A minibinder against a response regulator receiver protein

The surface covered by this 81-residue minibinder was an exposed β-strand and the helices flanking it, on a response regulator receiver protein from Desulfovibrionales. Every structure here was predicted, and each effect on binding was a computational judgement of the modelled interface, never a measurement.

The target sequence was: MLVVDDEQDFVETLVKRMERRGFKVTGVGSGQEALLLLGKEHFDVIILDVMMPGMDGIETLREIKLAWPKIQVILLSGHGGEEMGIRGMAYGAYAYLLKPVALKTIVETAYTAFEEAGVR

The starting binder was: GSKRIIIKFYDKNGRLLMMKAVPNRPPTEEEKKRSEEVKEELKSNPEFREFMKTTKIKSYGGDSKVFKLLAAYEYFKMLKR

Predicted starting complex, target first:
Amino acid sequence: MLVVDDEQDFVETLVKRMERRGFKVTGVGSGQEALLLLGKEHFDVIILDVMMPGMDGIETLREIKLAWPKIQVILLSGHGGEEMGIRGMAYGAYAYLLKPVALKTIVETAYTAFEEAGVR
Amino acid sequence: GSKRIIIKFYDKNGRLLMMKAVPNRPPTEEEKKRSEEVKEELKSNPEFREFMKTTKIKSYGGDSKVFKLLAAYEYFKMLKR
């Protein structure tokens, strides 16, 4: 699984929580870094912050689904509201979670998305 | 897309909490059976009844009572330990 968020402390906390539940997890701080890594490694599920400096999360989602349409993307947003969620879902996001959201909810949503991506 | 129904969850004040995609197809017999089990849980679980009363659940791109109920119970469990 890949976690993409510019908040380094949040990324580290989420990665540690998911690793305790048995996931192999990589964290990166930007959409550009995520896209470079996807060219080198395979991921089934991506947790993606919508509001990052530079390339925003909706743009990153669009790029991911164009190049790797089978990857399940879960969007996280602190400020995005319903319209951003509609846009994200229209680009093929699996789910859109509004902060504040419990880490348990993020992890369980990722697990469900992984199981659904696991249809191979 | 048209292959998916989007389930939207709002709190009692109308604030969006989350969206989730579910299939836009008829439910399987197993999915129907699970939804009946969730209906029984609704009868026996006061916390789940309160969740269903205070959470607005809307769908977009289609309508499926089975997938809506299954998604609701799944989300309820995520909020509980």

The binder's second strand paired with the target's, backbone to backbone, around target Tyr94 to Leu98. On one side, binder side chains met the target helix bearing Glu82 and Met89. On the other, the binder's C-terminal end reached target Lys104, Thr105 and Glu108. Each trial mutated the best design so far, the baseline, and was compared with it.

Trial 1 combined Y10K, L16R and M18I. Binder Tyr10 had hydrogen-bonded to target Glu82, Leu16 had rested against target Glu82, Tyr96 and Leu98, and Met18 against target Leu97. Introducing these mutations lowered the predicted affinity. Lys10 formed a salt bridge to Glu82 and Ile18 still reached Leu97, but Arg16 found no stable partner. A charged side chain probably suited that largely hydrophobic patch poorly.

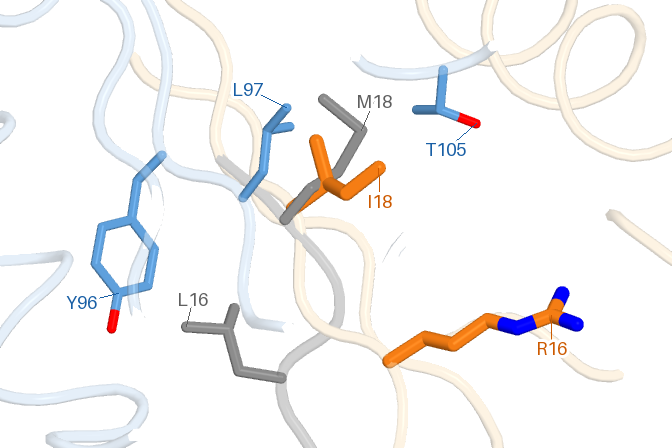
L16R and M18I near target Tyr96, Leu97 and Thr105, with the old binder overlaid on the new pose (old side chains gray, new orange, target blue). Only one of the repeated predictions is pictured each time, with dashes for its possible hydrogen bonds; the text follows the consensus of the predictions, so the two can differ.

Trial 2 made L16Y, M19F and A21V. Beside Leu16, binder Met19 had lain across target Glu82, Gly85, Met89 and Tyr96, while Ala21 paired with the backbone of target Tyr94. According to the structural model, binding decreased sharply. No reliable complex emerged, so crowding of the paired strands by larger side chains was only a guess.

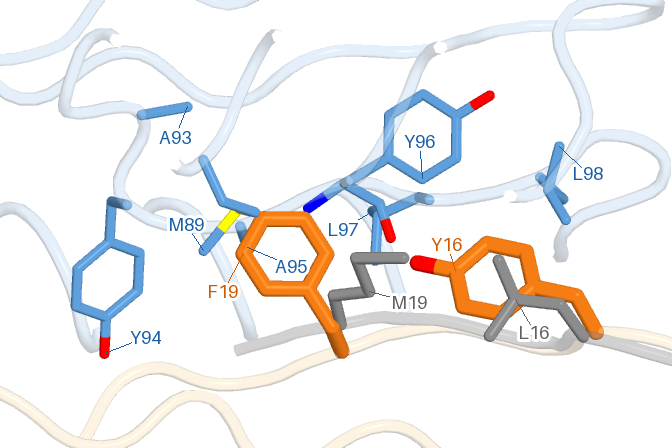
M19F and L16Y overlaid on the earlier pose, beside target Met89 and Ala93 to Leu98.

Trial 3 made K20R and K32L. Binder Lys20 had leaned on target Tyr94, whereas Lys32 had no lasting target contact. In this variant, predicted recognition was better, and it became the baseline. Arg20 kept the packing, hydrogen-bonded to Tyr94 and formed a salt bridge with target Glu116. Leu32 stayed off the interface, so the guanidinium's reach and extra donors were the likelier explanation.

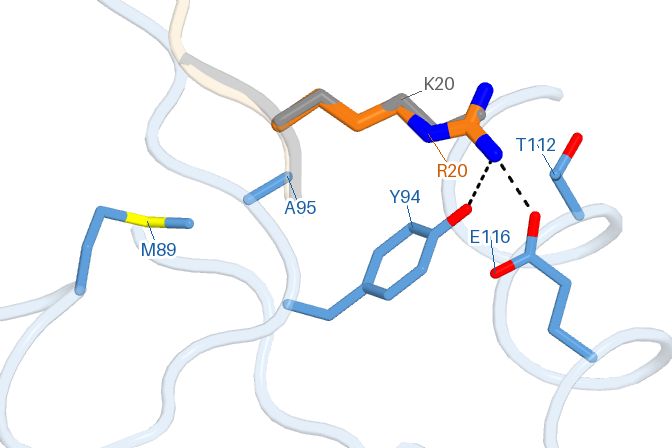
K20R with target Tyr94, Thr112 and Glu116.

Trial 4 made R15L and A21M. Binder Arg15 had grazed target Lys99 and Pro100, and Ala21 had paired with target Tyr94. Introducing the pair greatly lowered the predicted affinity. Leu15 made no consistent contact. Met21 kept the backbone bond and packed on Tyr94, but binder Arg20 lost its packing there, suggesting that the added bulk disturbed its neighbour.

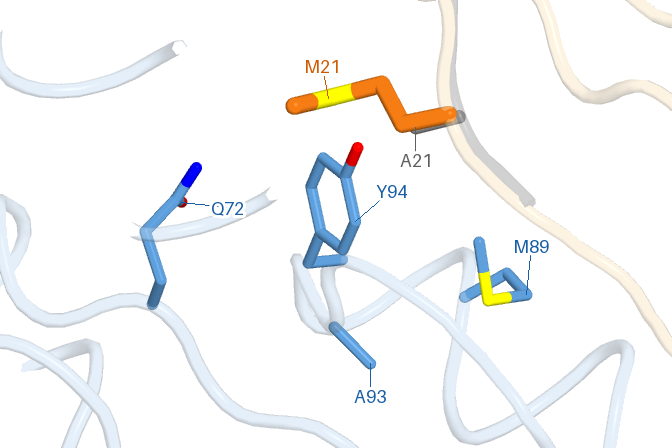
A21M among target Gln72, Met89, Ala93 and Tyr94.

Trial 5 made R4E, L16M and Y75F. Binder Arg4 had hydrogen-bonded to the backbone of target Met89 and Ala93 and rested on Gly92; Leu16 had covered its hydrophobic patch, and Tyr75 had brushed target Thr105. The model showed much weaker binding, with no trustworthy pose. Glutamate cannot donate hydrogen bonds to backbone carbonyls, which made R4E a plausible but unproven cause.

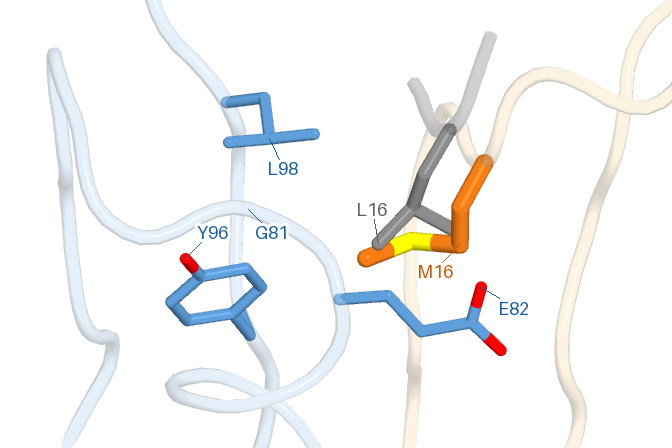
L16M beside target Gly81, Glu82, Tyr96 and Leu98.

Trial 6 made R4S and R20N, replacing the binder arginines that held the target's Met89 and Ala93 backbone and its Tyr94 and Glu116. Predicted recognition was far poorer. Ser4 had no stable contact, Asn20 only skimmed the target, and binder Ala21 lost its backbone bond to Tyr94. Both replacements were probably too short.

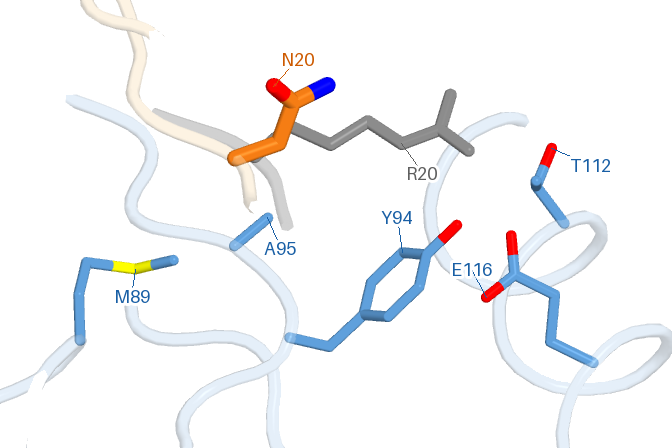
R20N near target Tyr94, Ala95 and Glu116.

Trial 7 made R4H and I6N. Binder Arg4 had bonded to the target backbone, and Ile6 had packed against target Met89. These mutations lowered the computed affinity. Asn6 still touched Met89, but His4 did not engage, and binder Leu17 lost its backbone bond to target Leu98. Histidine apparently lacked arginine's reach, though a polar group against methionine may also have contributed.

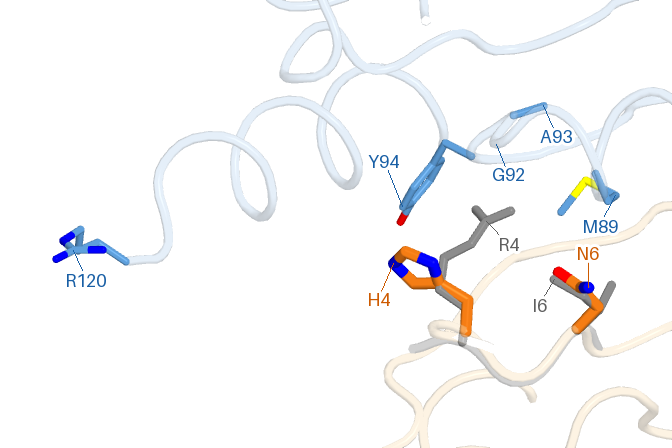
R4H and I6N near target Met89, Gly92 and Ala93.

Trial 8 made I6Y, M19I and R81W. Binder Ile6 and Met19 had shared target Met89, and binder Arg81 had packed on target Lys104, with a backbone hydrogen bond to it. According to the model, binding decreased. Tyr6 kept Met89, and Trp81 kept the bond but lost the packing. Ile19 no longer reached target Glu82, so a shorter, branched side chain may have filled the site less well.

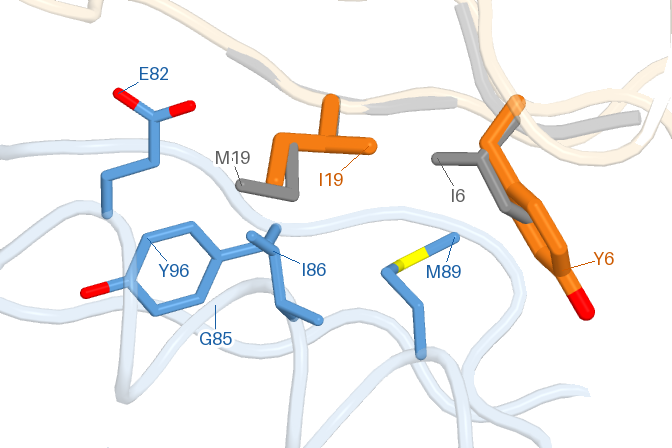
M19I and I6Y against target Glu82, Gly85, Met89 and Tyr96.

Trial 9 made R15H, M19Y and A21I. Binder Arg15 had lain lightly by target Lys99 and Pro100, while Met19 and Ala21 had paired with target Tyr96 and Tyr94. Predicted recognition was much poorer, and the binder could not be placed with confidence. As in trial 2, an aromatic at 19 came with a branched residue at 21, so their effects could not be separated.

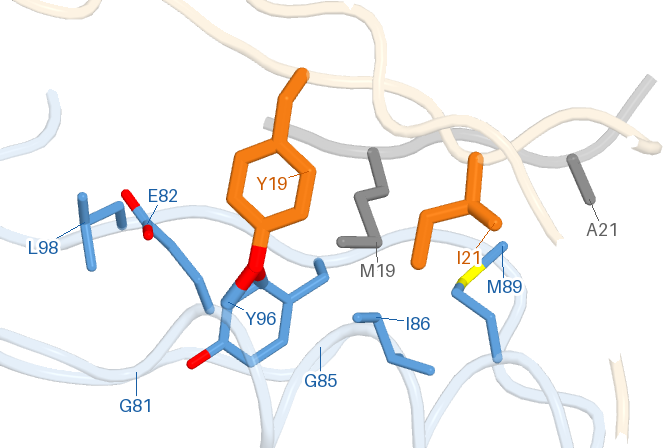
M19Y and A21I with target Gly85, Met89 and Tyr96.

Trial 10 made R34K, M78S and K80Q. Binder Arg34 had made no regular contact, Met78 had packed on target Glu108 and bonded through its backbone to target Lys104, and Lys80 had just grazed Lys104. Introducing these raised the predicted affinity, and all were carried forward. Ser78 nestled against target Thr105 and Glu108, with a backbone hydrogen bond to Thr105, and binder Tyr75 also packed on Thr105. Gln80 took over a backbone bond to Lys104 as binder Arg81 lost one, while Lys34 stayed clear. A smaller residue and one less positive charge near Lys104 perhaps let this end settle closer.

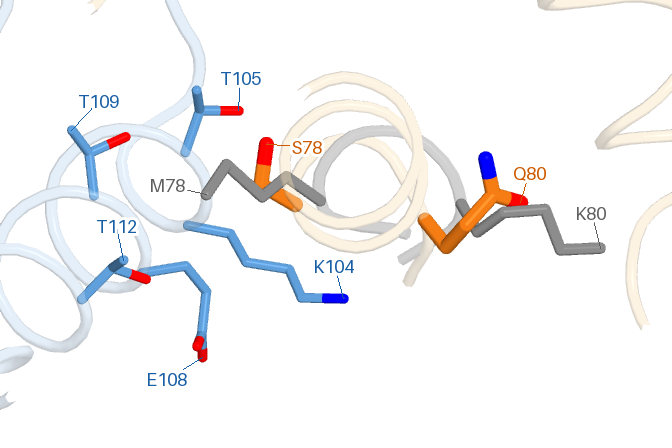
M78S and K80Q beside target Lys104, Thr105 and Glu108.

Trial 11 made L16V, M18E and Y75I. Binder Leu16 had touched target Glu82, Tyr96 and Leu98, Met18 target Leu97, and Tyr75 target Thr105. Modelled binding fell steeply. Val16 retained only Glu82, Ile75 lost contact, and binder Lys8 and Tyr10 let go of Glu82. Glu18 still met Leu97, but a carboxylate against leucine, together with the lost packing, probably outweighed a new hydrogen bond from binder Arg20 to target Thr109.

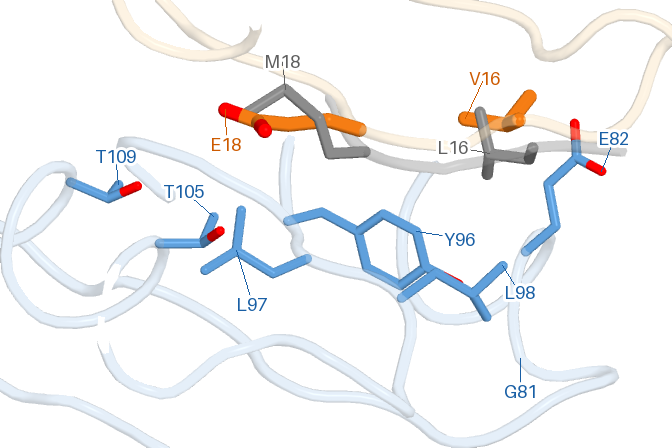
L16V and M18E near target Glu82, Tyr96, Leu97 and Leu98.

Trial 12 made M19F, R20N and R81Y. Binder Met19 had spanned target Glu82 to Tyr96, Arg20 had linked target Tyr94 and Glu116, and Arg81 had hardly reached target Lys104. Predicted recognition was far poorer. Phe19 kept methionine's contacts and added target Ile86, so an aromatic could fit, and Tyr81 remained marginal. Asn20 again gave up arginine's interactions, the likeliest cause.

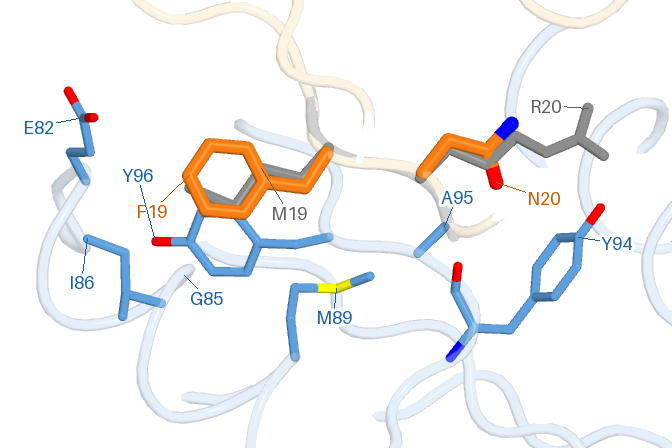
M19F and R20N with target Ile86, Met89, Tyr94 and Tyr96.

Trial 13 made L17I, R20K and S78M. Binder Leu17 had paired with target Leu98, Arg20 had held target Tyr94 and Glu116, and Ser78 had sat on target Thr105 and Glu108. The mutations reduced the predicted affinity. Ile17 kept the pairing and Lys20 the salt bridge, but the Tyr94 hydrogen bond disappeared. Met78 and Tyr75 left Thr105, and binder Lys77 lost its backbone bond to target Lys104. Either reversion could have accounted for the decline.

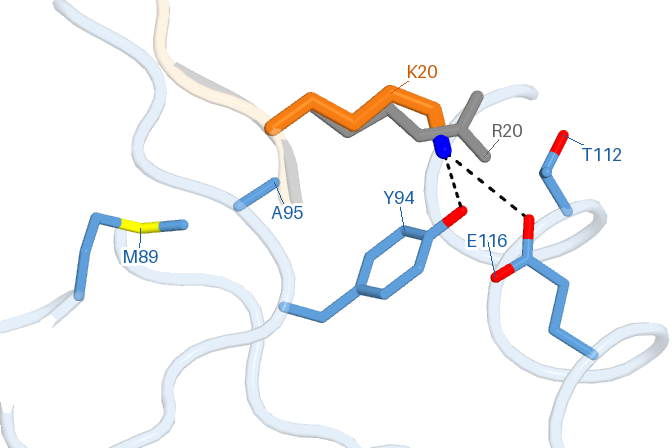
R20K beside target Tyr94 and Glu116.

Trial 14 made M19P, Y75W and K77R. Binder Met19 had paired with target Tyr96, Tyr75 had packed on target Thr105, and the Lys77 backbone had bonded to target Lys104. According to the model, binding decreased greatly, leaving no credible pose. Proline lacks a backbone amide hydrogen and fits strands badly, so it probably broke the pairing.

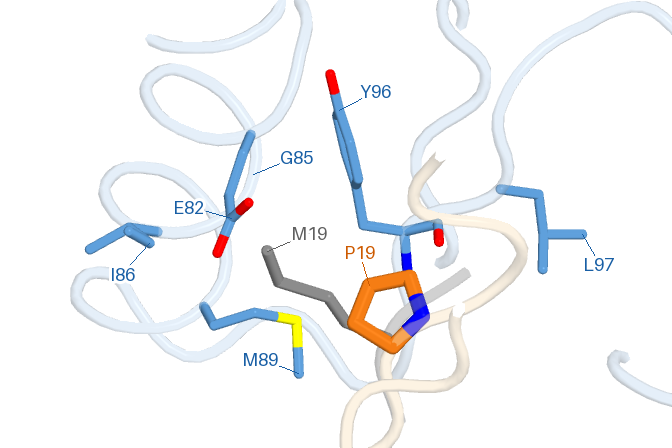
M19P overlaid on the earlier pose, near target Gly85, Met89 and Tyr96.

Trial 15 made A21N, Y75N and R81Q. Binder Ala21 had paired with target Tyr94, Tyr75 had met target Thr105, and Arg81 had skimmed target Lys104. Computed recognition was much poorer. Asn75 lost contact and Gln81 stayed peripheral. Asn21 packed on target Met89 and bonded to the Ala93 backbone, while binder Arg4 lost its bonds to both and Arg20 its packing on Tyr94. The new contacts seemed to displace more valuable ones.

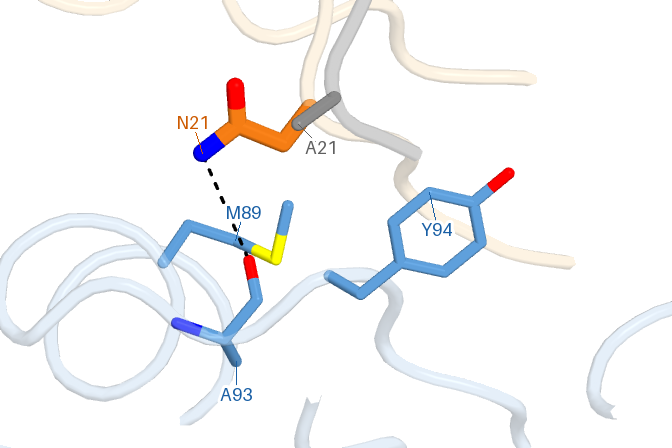
A21N among target Met89, Ala93 and Tyr94.

Trial 16 made L16V, M19L and S78G. Binder Leu16 and Met19 had both covered target Glu82 and Tyr96, and Ser78 had engaged target Thr105 and Glu108. Introducing these cut the predicted affinity sharply. Val16 touched only target Gly81 and Glu82, Leu19 traded Glu82 for target Ile86, and Gly78 scarcely made contact. Binder Glu74 picked up target Glu108 and Thr112, evidently too little to offset the lost packing.

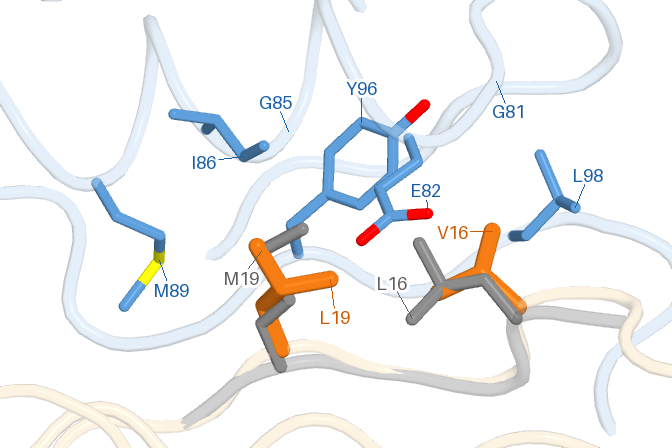
M19L and L16V near target Glu82, Ile86, Tyr96 and Leu98.

Trial 17 made I6M, R20K and K77T. Binder Ile6 had packed on target Met89, Arg20 had bridged target Tyr94 and Glu116, and Lys77 had bonded to target Lys104. Modelled binding decreased. Met6 and Thr77 preserved their contacts, whereas Lys20 kept only its packing on Tyr94, again pointing to the value of the guanidinium.

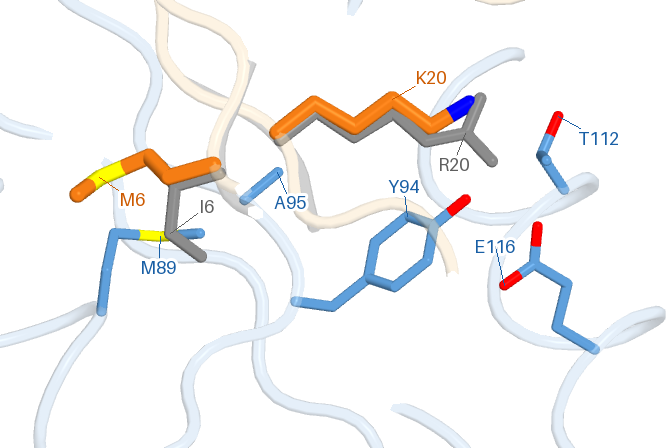
R20K and I6M with target Met89, Tyr94 and Glu116.

Trial 18 made Y60L, L70I and E74Q. Binder Tyr60 and Leu70 had no persistent target contact, and Glu74 had lain close to target Glu116. Predicted recognition was better, and the mutations were kept. Leu60 and Ile70 stayed off the interface, Gln74 only brushed target Thr112 and Glu116, and binder Tyr75 stopped packing on target Thr105. Added contact did not explain the gain, but relief of repulsion between the glutamates might have.

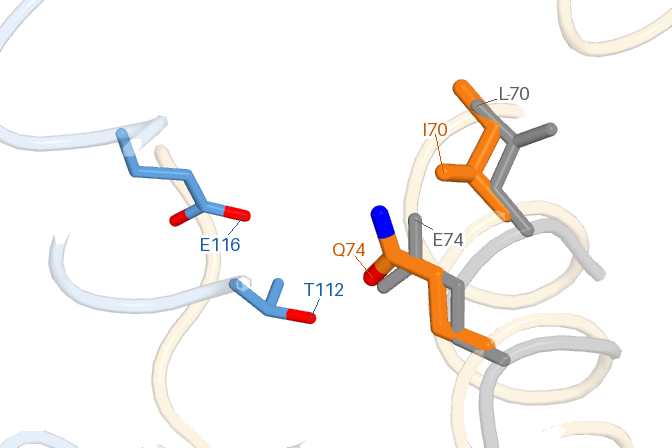
E74Q and L70I, with target Thr112 and Glu116.

That variant was the best overall, carrying K20R, K32L, R34K, Y60L, L70I, E74Q, M78S and K80Q. Its interface was confidently modelled, and its predicted binding was far better than the starting design's.

Its sequence was: GSKRIIIKFYDKNGRLLMMRAVPNRPPTEEELKKSEEVKEELKSNPEFREFMKTTKIKSLGGDSKVFKLIAAYQYFKSLQR

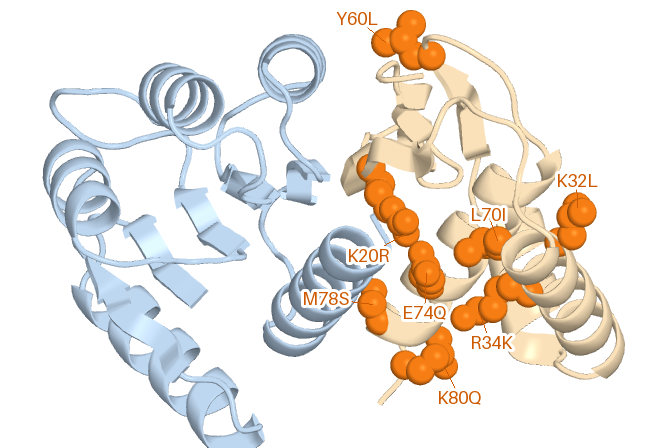
The final complex, with the target pale blue, the binder pale orange and side chains differing from the start as orange spheres.

Although mutations were always tested in groups, the predictions favored a consistent arrangement. Binder residues 17 to 21 formed an unbroken strand along target Tyr94 to Leu98, with leucine at 16 and methionines at 18 and 19 covering the hydrophobic surface, and a small alanine at 21. Arginine was preferred at 4, for the target's Met89 and Ala93 backbone, and at 20, for its Tyr94 and Glu116. Binder Ile6 covered target Met89, while Lys8 and Tyr10 supplied polar partners for target Glu82. Near the C-terminus, the favored designs had a small serine at 78 against target Thr105 and neutral glutamines at 74 and 80. The things to avoid were shortening either arginine, bulk at 21, proline in the paired strand, charge on the hydrophobic patches, and probably like charges facing target Glu116 or Lys104.